# Designing a minibinder against a DUF952 protein

The surface that the binder covers on its target, a DUF952 domain-containing protein from Ustilaginales, is mostly helical, with some adjoining loops. It brings together distant stretches of the target chain and mixes hydrophobic side chains with polar and acidic ones.

Target sequence: MRDPTTSTVLYKILTQQEKQDMPATNWAGTTLDDGFIHLSSANQLPDTLERFFSTQSGCGDVLYIYTFKRSSVERQRSTPIKLQFDPAAGTLFGHIYGVSDLMDNGMEKNDEADQHLGFVFAQNIDPEVDFSGPIEVKRSTSTGTFELPPLEH

The binder is a 64-residue minibinder that lays two helices against this surface.

Starting sequence: SNLPHKMTKKEVKAQLREFERQGRSLMRKLKKAKEGASREAIKQQLQNLNAEVEQFIADVKAQQ

Folding the sequences together gives this model.
């Protein structure tokens, strides 16, 4: 369970505003995603919540967790997406990048900026189809942490 | 293709980077926007940008 790359599902945490902004189709991720969609494994969610969704973050006391089935990468799309596990904080995190066939069919990627050409192309994510949920989670008044239900891995 | 000329690899990459800059700019505006018509207009601009990007990719593929 400690290897996030073996996960069959991954999770996206949204605030209320982000949930309201999430379209049915062609989603570019949240404003914090900055060019590719950031996901967490079930085991990574507690640390992600503590680090990015603390009381000081201003996110409030209710969050919405959406489930991304890893197999959804394989469904047909007008432009493919890629799920890649990238190093961060001593482990690997799942990221969804948009992929242009033009970039894959003979264009050289010459710097890290080319890896971030996924911002617009992550809009091949259709939340109505690609995600399920939400799971509503609430911050405990006694502990100050979000209470997570049992989650799939 | 509806492109003005046959695109080089460098030109295609430059256009894709320009689309990324436009998308990032719209996302920053969305982050600052208050609830209302202005926010909905930014969401629509993001959808329009996506359609423009998809059309560009299709046009470049038609030249290959």
């Amino acid at each position: 369970m400690r290897d996030p790359t073996t996960s069959t599902v991954l999770y996206k945490i949204l605030t209320q505003q982000e949930k309201q902004d999430m379209p049915a189709t062609n989603w570019a991720g949240t404003t914090l995603d900055d060019g590719f969609i950031h996901l967490s494994s079930a085991n990574q969610l507690p640390d992600t919540l503590e680090r990015f969704f603390s009381t000081q973050s201003g996110c409030g006391d209710v969050l919405y967790i959406y489930t991304f089935k890893r197999s959804s990468v394989e469904r047909q799309r007008s432009t493919p997406i890629k799920l890649q596990f990238d190093p961060a904080a001593g482990t690997l995190f799942g990221h969804i990048y948009g992929v242009s066939d033009l970039m894959d069919n003979g264009m050289e990627k010459n710097d890290e900026a080319d890896q971030h050409l996924g911002f617009v192309f992550a809009q091949n994510i259709d939340p109505e189809v690609d995600f399920s949920g939400p799971i509503e989670v609430k911050r405990s008044t006694s502990t100050g942490t979000f209470e997570l239900p049992p989650l799939e891995h | 293709s509806n492109l003005p000329h046959k695109m080089t690899k460098k030109e295609v990459k430059a256009q894709l980077r320009e689309f990324e800059r436009q998308g990032r700019s719209l996302m920053r505006k969305l982050k600052k926007a208050k609830e209302g018509a202005s926010r909905e207009a930014i969401k629509q601009q993001l959808q329009n940008l996506n359609a423009e990007v998809e059309q560009f990719i299709a046009d470049v593929k038609a030249q290959q």

At the start, the binder's helix 1 runs from target M107, past F119 and V120, to T31. Helix 2 returns from target Q17 and D21 to L102. All structures and outcomes here come from computation, and none reflects a measured affinity. Each trial mutates the parent, meaning the best design so far, and is compared with it.

Trial 1. What does M27A do in the binder's helix 1? Prediction: binding is about the same, and the parent stays. Methionine lies against target T30, T31 and F119, whereas alanine touches target L32 instead. Binder R24 also gains a hydrogen bond to the backbone of target D33. The new contacts may make up for the missing hydrophobic side chain.

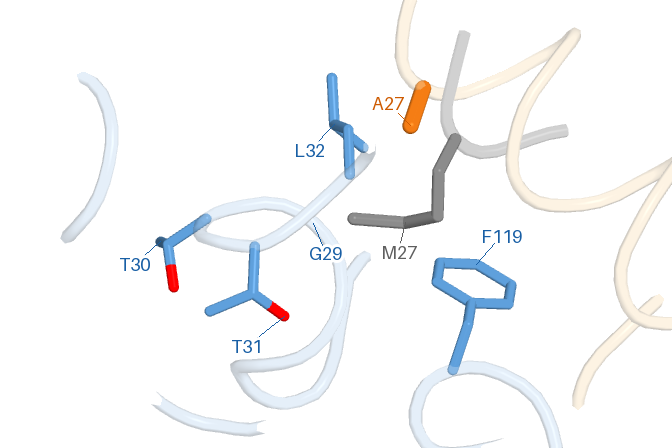
M27A is shown with the old side chain in gray, the new one in orange, and target residues including T30, T31, L32 and F119 in blue. In every panel, a dashed line is a polar contact in that particular model; the text counts only contacts that most of the models share.

Trial 2. How does E20M, in the middle of helix 1, fare? Prediction: there is no clear change, so the mutation is not kept. Glutamate rests against target L117, F119 and V120 and hydrogen-bonds to the backbone of F119 and V120. Methionine gives up those bonds and meets target G35 and H116. This suggests that glutamate's bonds bring little net benefit, perhaps because stripping water from a carboxylate is costly.

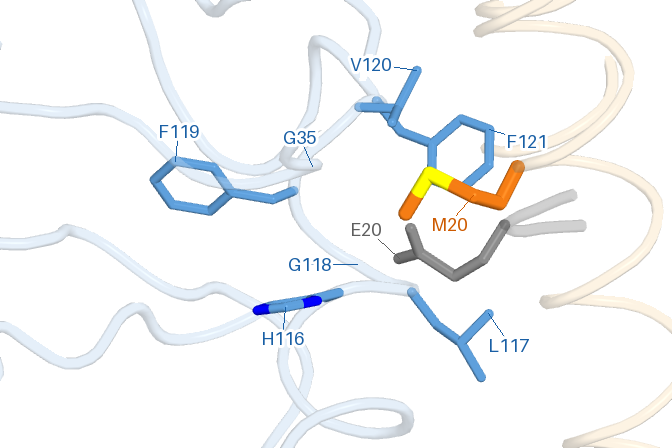
E20M is shown with target G35, H116, L117, F119 and V120.

Trial 3. What follows from N50D in helix 2? Prediction: the design is level with the parent, which remains in place. Asparagine touches target N26 and Q123. Aspartate, similar in size but negatively charged, contacts target F121 and A122 and hydrogen-bonds to the A122 backbone. The binder shifts on the target, apparently exchanging one arrangement for another of similar worth.

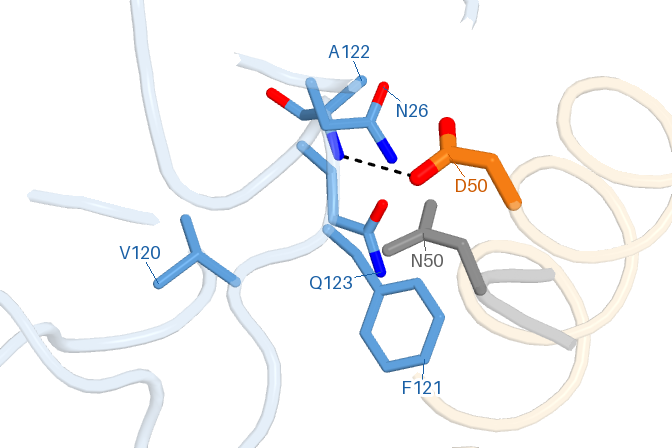
N50D is shown with target N26, F121, A122 and Q123.

Trial 4. What happens with K9Y + V12L + E20R + E35K? Prediction: binding is essentially unchanged, and none of the mutations is carried forward. In helix 1, Y9 loses lysine's hydrogen bond to the backbone of target G106 but forms one to target D114. Binder L12 keeps target L102 and trades M107 for M103. Binder R20 bonds to the backbone of target L32 and D33 in place of F119 and V120. Loop position 35 has no lasting contact before or after. The binder shifts, and individual gains and losses could be cancelling.

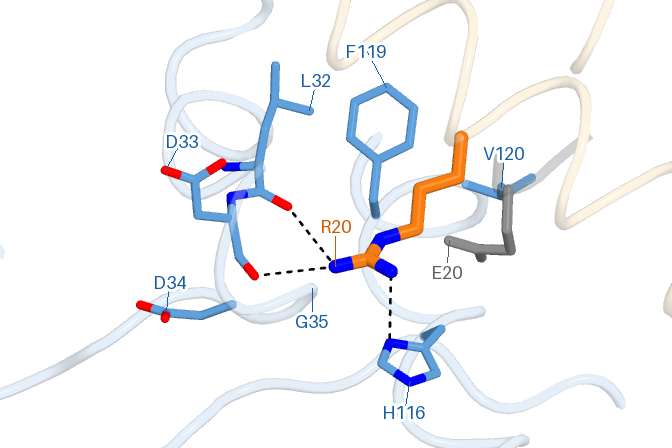
E20R is shown with target L32, D33, F119 and V120.

Trial 5. Does K31A, near the end of helix 1, alter binding? Prediction: it makes no real difference, and the parent stands. Lysine leans on target T31, while alanine makes no persistent contact, and the other contacts hold. The touch on T31 therefore seems to contribute little.

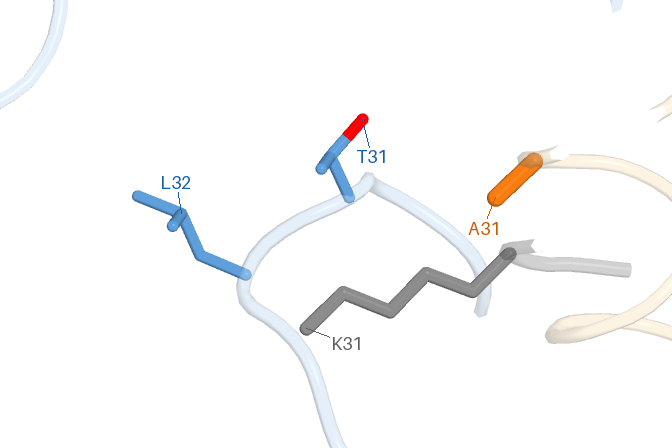
K31A is shown with target T31 and L32.

Trial 6. What is the effect of E20D? Prediction: a large gain, and this design becomes the parent. Aspartate keeps the charge but is one methylene shorter. It still touches target L117, and its hydrogen bonds move from the backbone of target F119 and V120 to that of G118 and F119. Binder R24 and M27 gain contact with target L32, and binder K9 with target M103, while some other contacts lapse. Backbone NH groups are good partners for a carboxylate, and the shorter, less flexible side chain plausibly meets them in a better geometry. That would explain why aspartate stands out where glutamate and methionine are interchangeable.

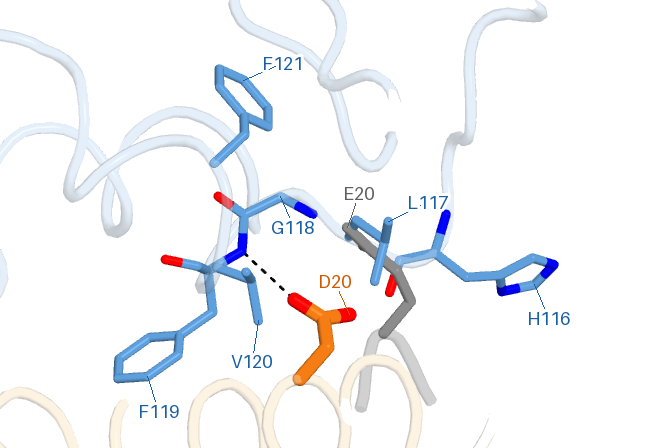
E20D is shown with target L117, G118, F119 and V120.

Trial 7. How does the design respond to L46I in helix 2? Prediction: binding is stronger, and I46 joins D20 in the parent. Leucine contacts target F119. Isoleucine keeps that contact and adds target T25, while neighbouring binder Q47 reaches target A24. Isoleucine branches closer to the backbone, which may fit the same hydrophobic volume more snugly between T25 and the aromatic ring.

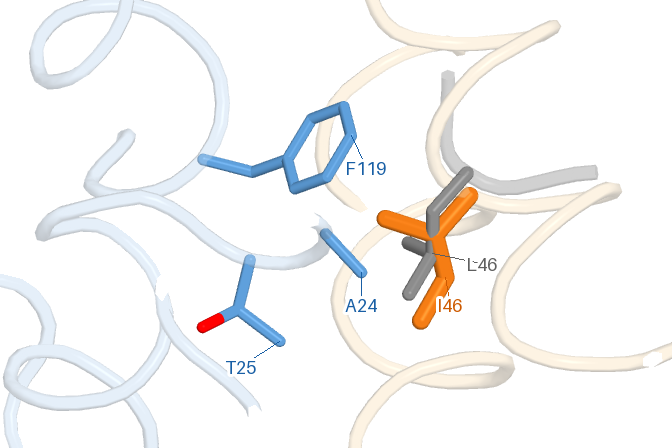
L46I is shown with target A24, T25 and F119.

Trial 8. What does L49F do, about a turn further along helix 2? Prediction: binding is weaker, so leucine stays. Both side chains sit against target F119. With phenylalanine, however, binder I46 loses its contact with F119, and binder D20 loses its hydrogen bond to target G118. The larger ring probably disturbs the fit around F119, and new helix 1 contacts with target G29 and L32 do not compensate.

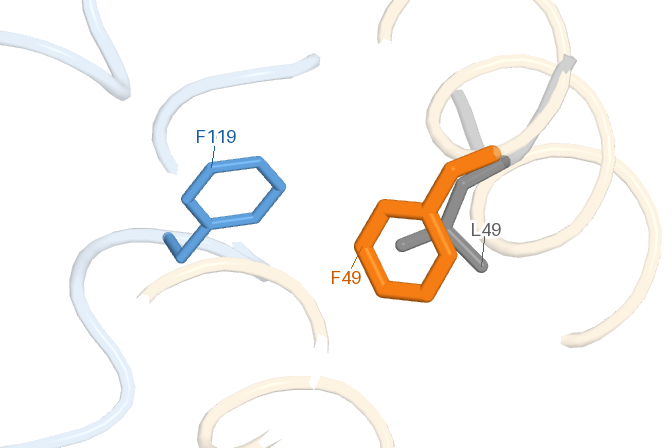
L49F is shown with target F119.

Trial 9. What comes of L16S in helix 1? Prediction: a large loss, and the parent is retained. Leucine only grazes target L117 and V120, as does serine, so the direct contacts do not explain the result. Elsewhere, binder R17 loses a salt bridge to target D114, and binder I46 and N50 lose contact with target F119. Leucine may support the binder's own helices, a role that small, polar serine would fill poorly.

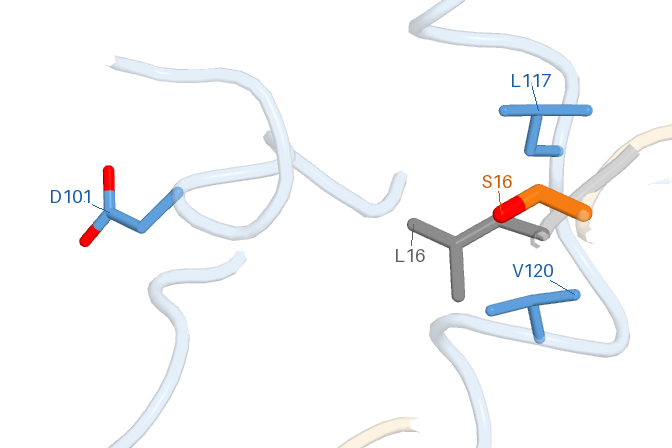
L16S is shown with target D101, L117 and V120.

Trial 10. How does G23V in helix 1 turn out? Prediction: binding is much weaker, and glycine is kept. Glycine lies just within reach of target F119, whereas valine brushes target G29. Binder M27 loses target A28 and F119, and binder I46 also loses F119. A likely reading is that the absence of a side chain lets the helix approach the target closely, and branched valine holds it off.

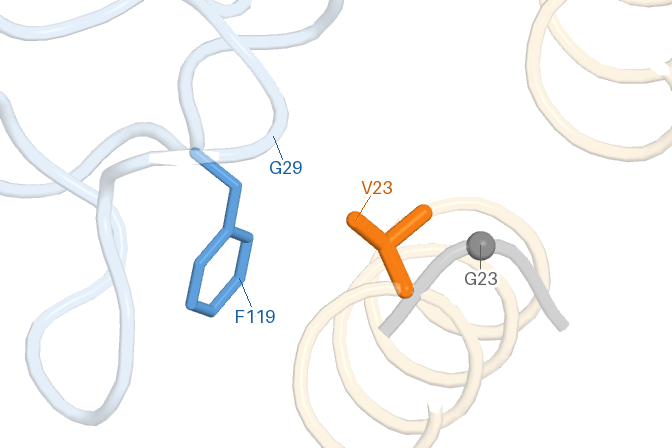
G23V is shown with target G29 and F119.

Trial 11. What happens with L30Y, toward the end of helix 1? Prediction: the loss is large, and the mutation is dropped. Both residues contact target D21. With tyrosine, binder R28 parts from target L32, binder I46 parts from target T25, and binder N50 loses its hydrogen bond to the backbone of target A24. The bulky ring gains no new partner and may unseat this end of both helices.

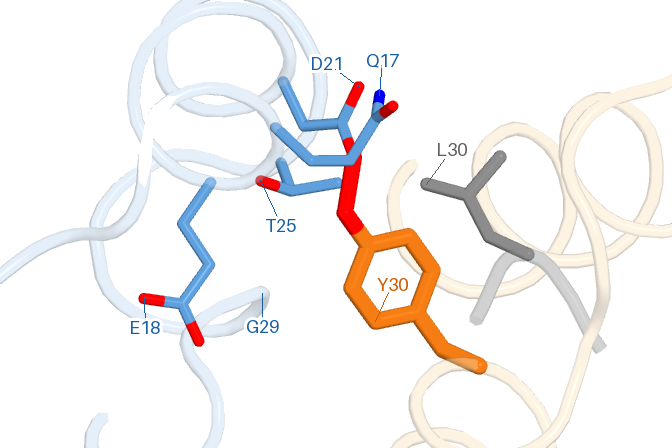
L30Y is shown with target Q17, D21 and T25.

Trial 12. What is the result of R28K + A33S + E35D + N50Q? Prediction: a gain, and all four mutations enter the parent. In helix 1, K28 touches target L32 as arginine does. In the binder's loop, S33, like alanine, makes no lasting contact, and D35 gives up a faint touch on target Q17. In helix 2, Q50 keeps asparagine's contacts with target F119 and Q123 and its hydrogen bond to the A24 backbone, but trades a bond to Q123 for one to the T25 backbone. Binder V60 also gains target L102. Glutamine's longer reach is a plausible contributor, but no variant isolates it, so the credit belongs to the set.

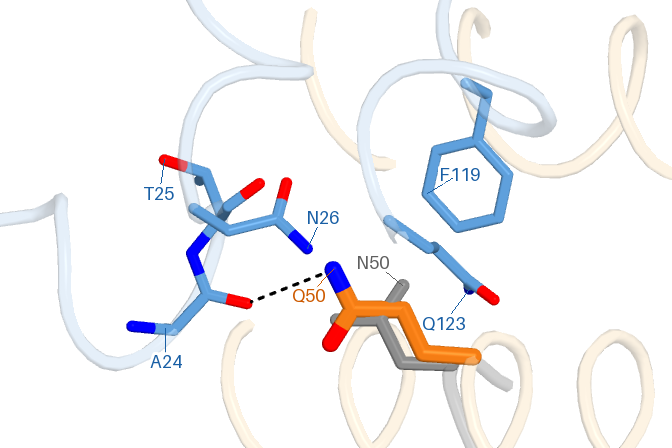
N50Q is shown with target A24, T25, F119 and Q123.

Trial 13. How does G23H fare? Prediction: binding is far weaker, and the parent is unchanged. Where glycine only skims target F119, histidine presses against both F119 and A28. Yet binder R17, R24 and M27 lose their contacts with target L117, L32 and A28, respectively. As with valine, a side chain here seems to displace its neighbours from the target, even when it makes contacts of its own.

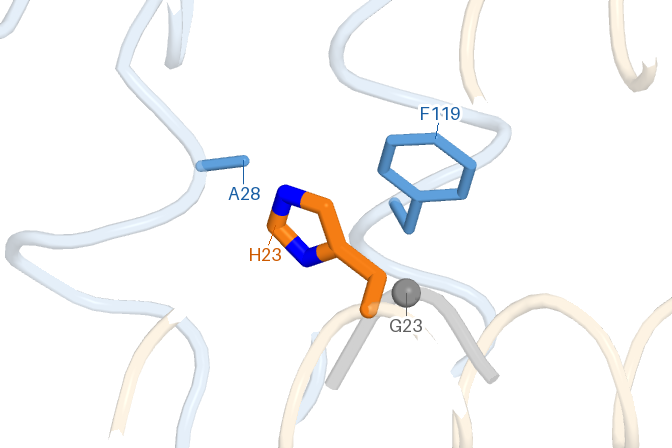
G23H is shown with target A28 and F119.

Trial 14. What does L49W bring? Prediction: a large loss, so L49 remains. Tryptophan keeps leucine's contact with target F119 and adds V120. However, binder D20 loses its hydrogen bond to target G118, and binder R24 and M27 come away from target L32. Both aromatic replacements at this position cost the G118 bond, which suggests that extra bulk on helix 2 disturbs the seating of helix 1.

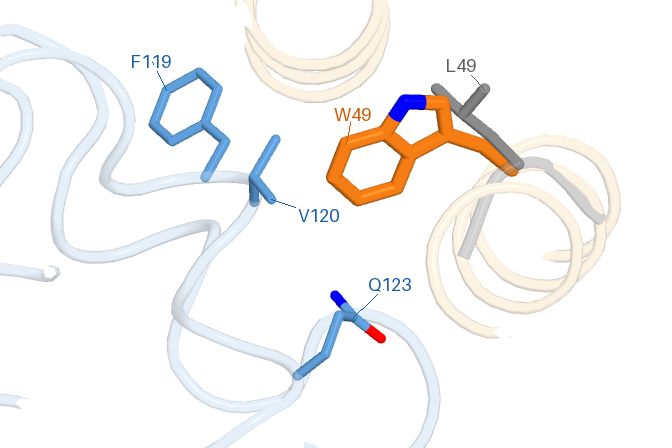
L49W is shown with target F119, V120 and Q123.

Trial 15. What is the effect of L16M? Prediction: binding holds about steady, and the parent keeps leucine. Leucine lightly touches target L102, L117 and V120, while methionine settles against L102. Binder D20 gains a hydrogen bond to the backbone of target V120, and binder I46 loses target F119. Taken with the serine result, this suggests that position 16 needs a sizeable hydrophobic side chain but allows some freedom of shape.

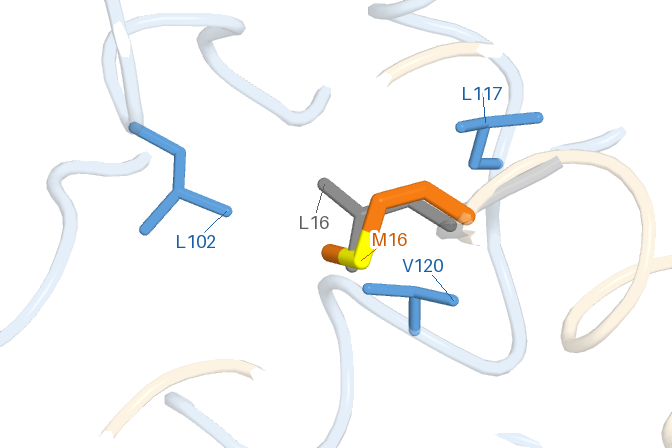
L16M is shown with target L102, L117 and V120.

Trial 16. What follows from R24F in helix 1? Prediction: binding is much weaker, and arginine stays. Arginine contacts target L32, while phenylalanine contacts T31, L32, G118 and F119. Binder D20 also gains contacts, although binder Q64 loses its hydrogen bond to the backbone of target L102. These changes do not readily explain so large a loss. One possibility is that a flexible, positive side chain suits the area near target D33 and D34 better than a rigid ring does.

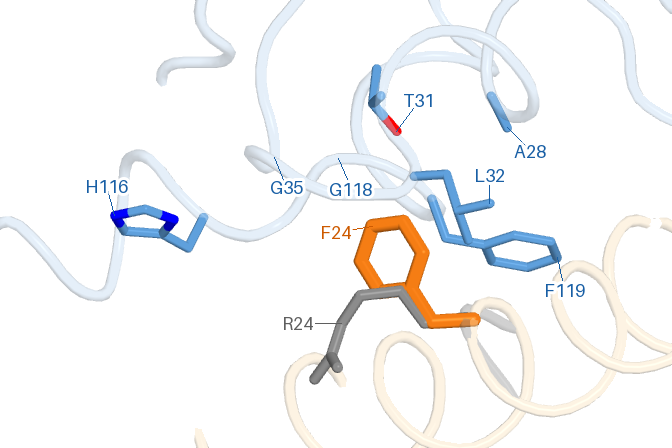
R24F is shown with target T31, L32, G118 and F119.

The best design overall comes from trial 12 and carries E20D + R28K + A33S + E35D + L46I + N50Q. Its predicted binding is much stronger than that of the starting design, and its interface is modelled with confidence.

Final sequence: SNLPHKMTKKEVKAQLREFDRQGRSLMKKLKKSKDGASREAIKQQIQNLQAEVEQFIADVKAQQ

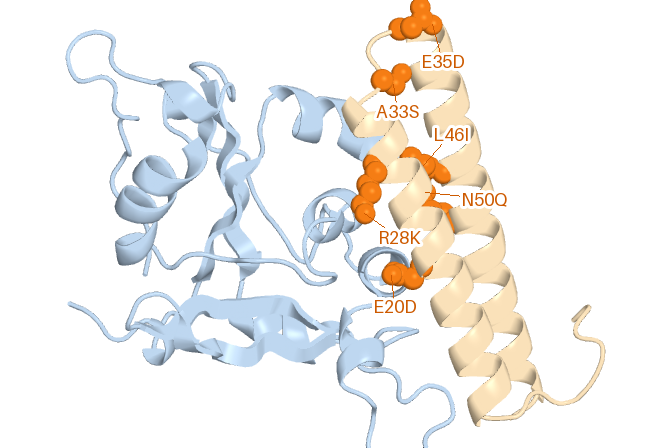
The whole final complex is shown with the target in pale blue, the binder in pale orange, and the side chains that differ from the start as orange spheres.

The predictions favour a binder that fits closely around target F119 and hydrogen-bonds to the nearby backbone. The clearest preference is for aspartate at binder position 20, facing the backbone of target G118 and F119. Around the F119 ring, the favoured binder residues are glycine at 23, isoleucine at 46 and leucine at 49. Glutamine at 50 reaches the backbone of target A24 and T25, though its support comes only from a combined trial. Binder position 16 suits leucine or methionine, 24 suits arginine, and 30 suits leucine.

At one end of the modelled interface, binder R39 and K43 form salt bridges with target D21. At the other, binder V12, I57 and V60 make hydrophobic contacts with target L102. No trial isolates the value of either group. Binder positions 27 and 31 each tolerate alanine in the starting design.

The predictions argue against serine at binder position 16, valine or histidine at 23, and the aromatic residues tried at 24, 30 and 49. On this surface they favour side chains that fit the available space and preserve their neighbours' contacts, even when a larger one would touch more of the target.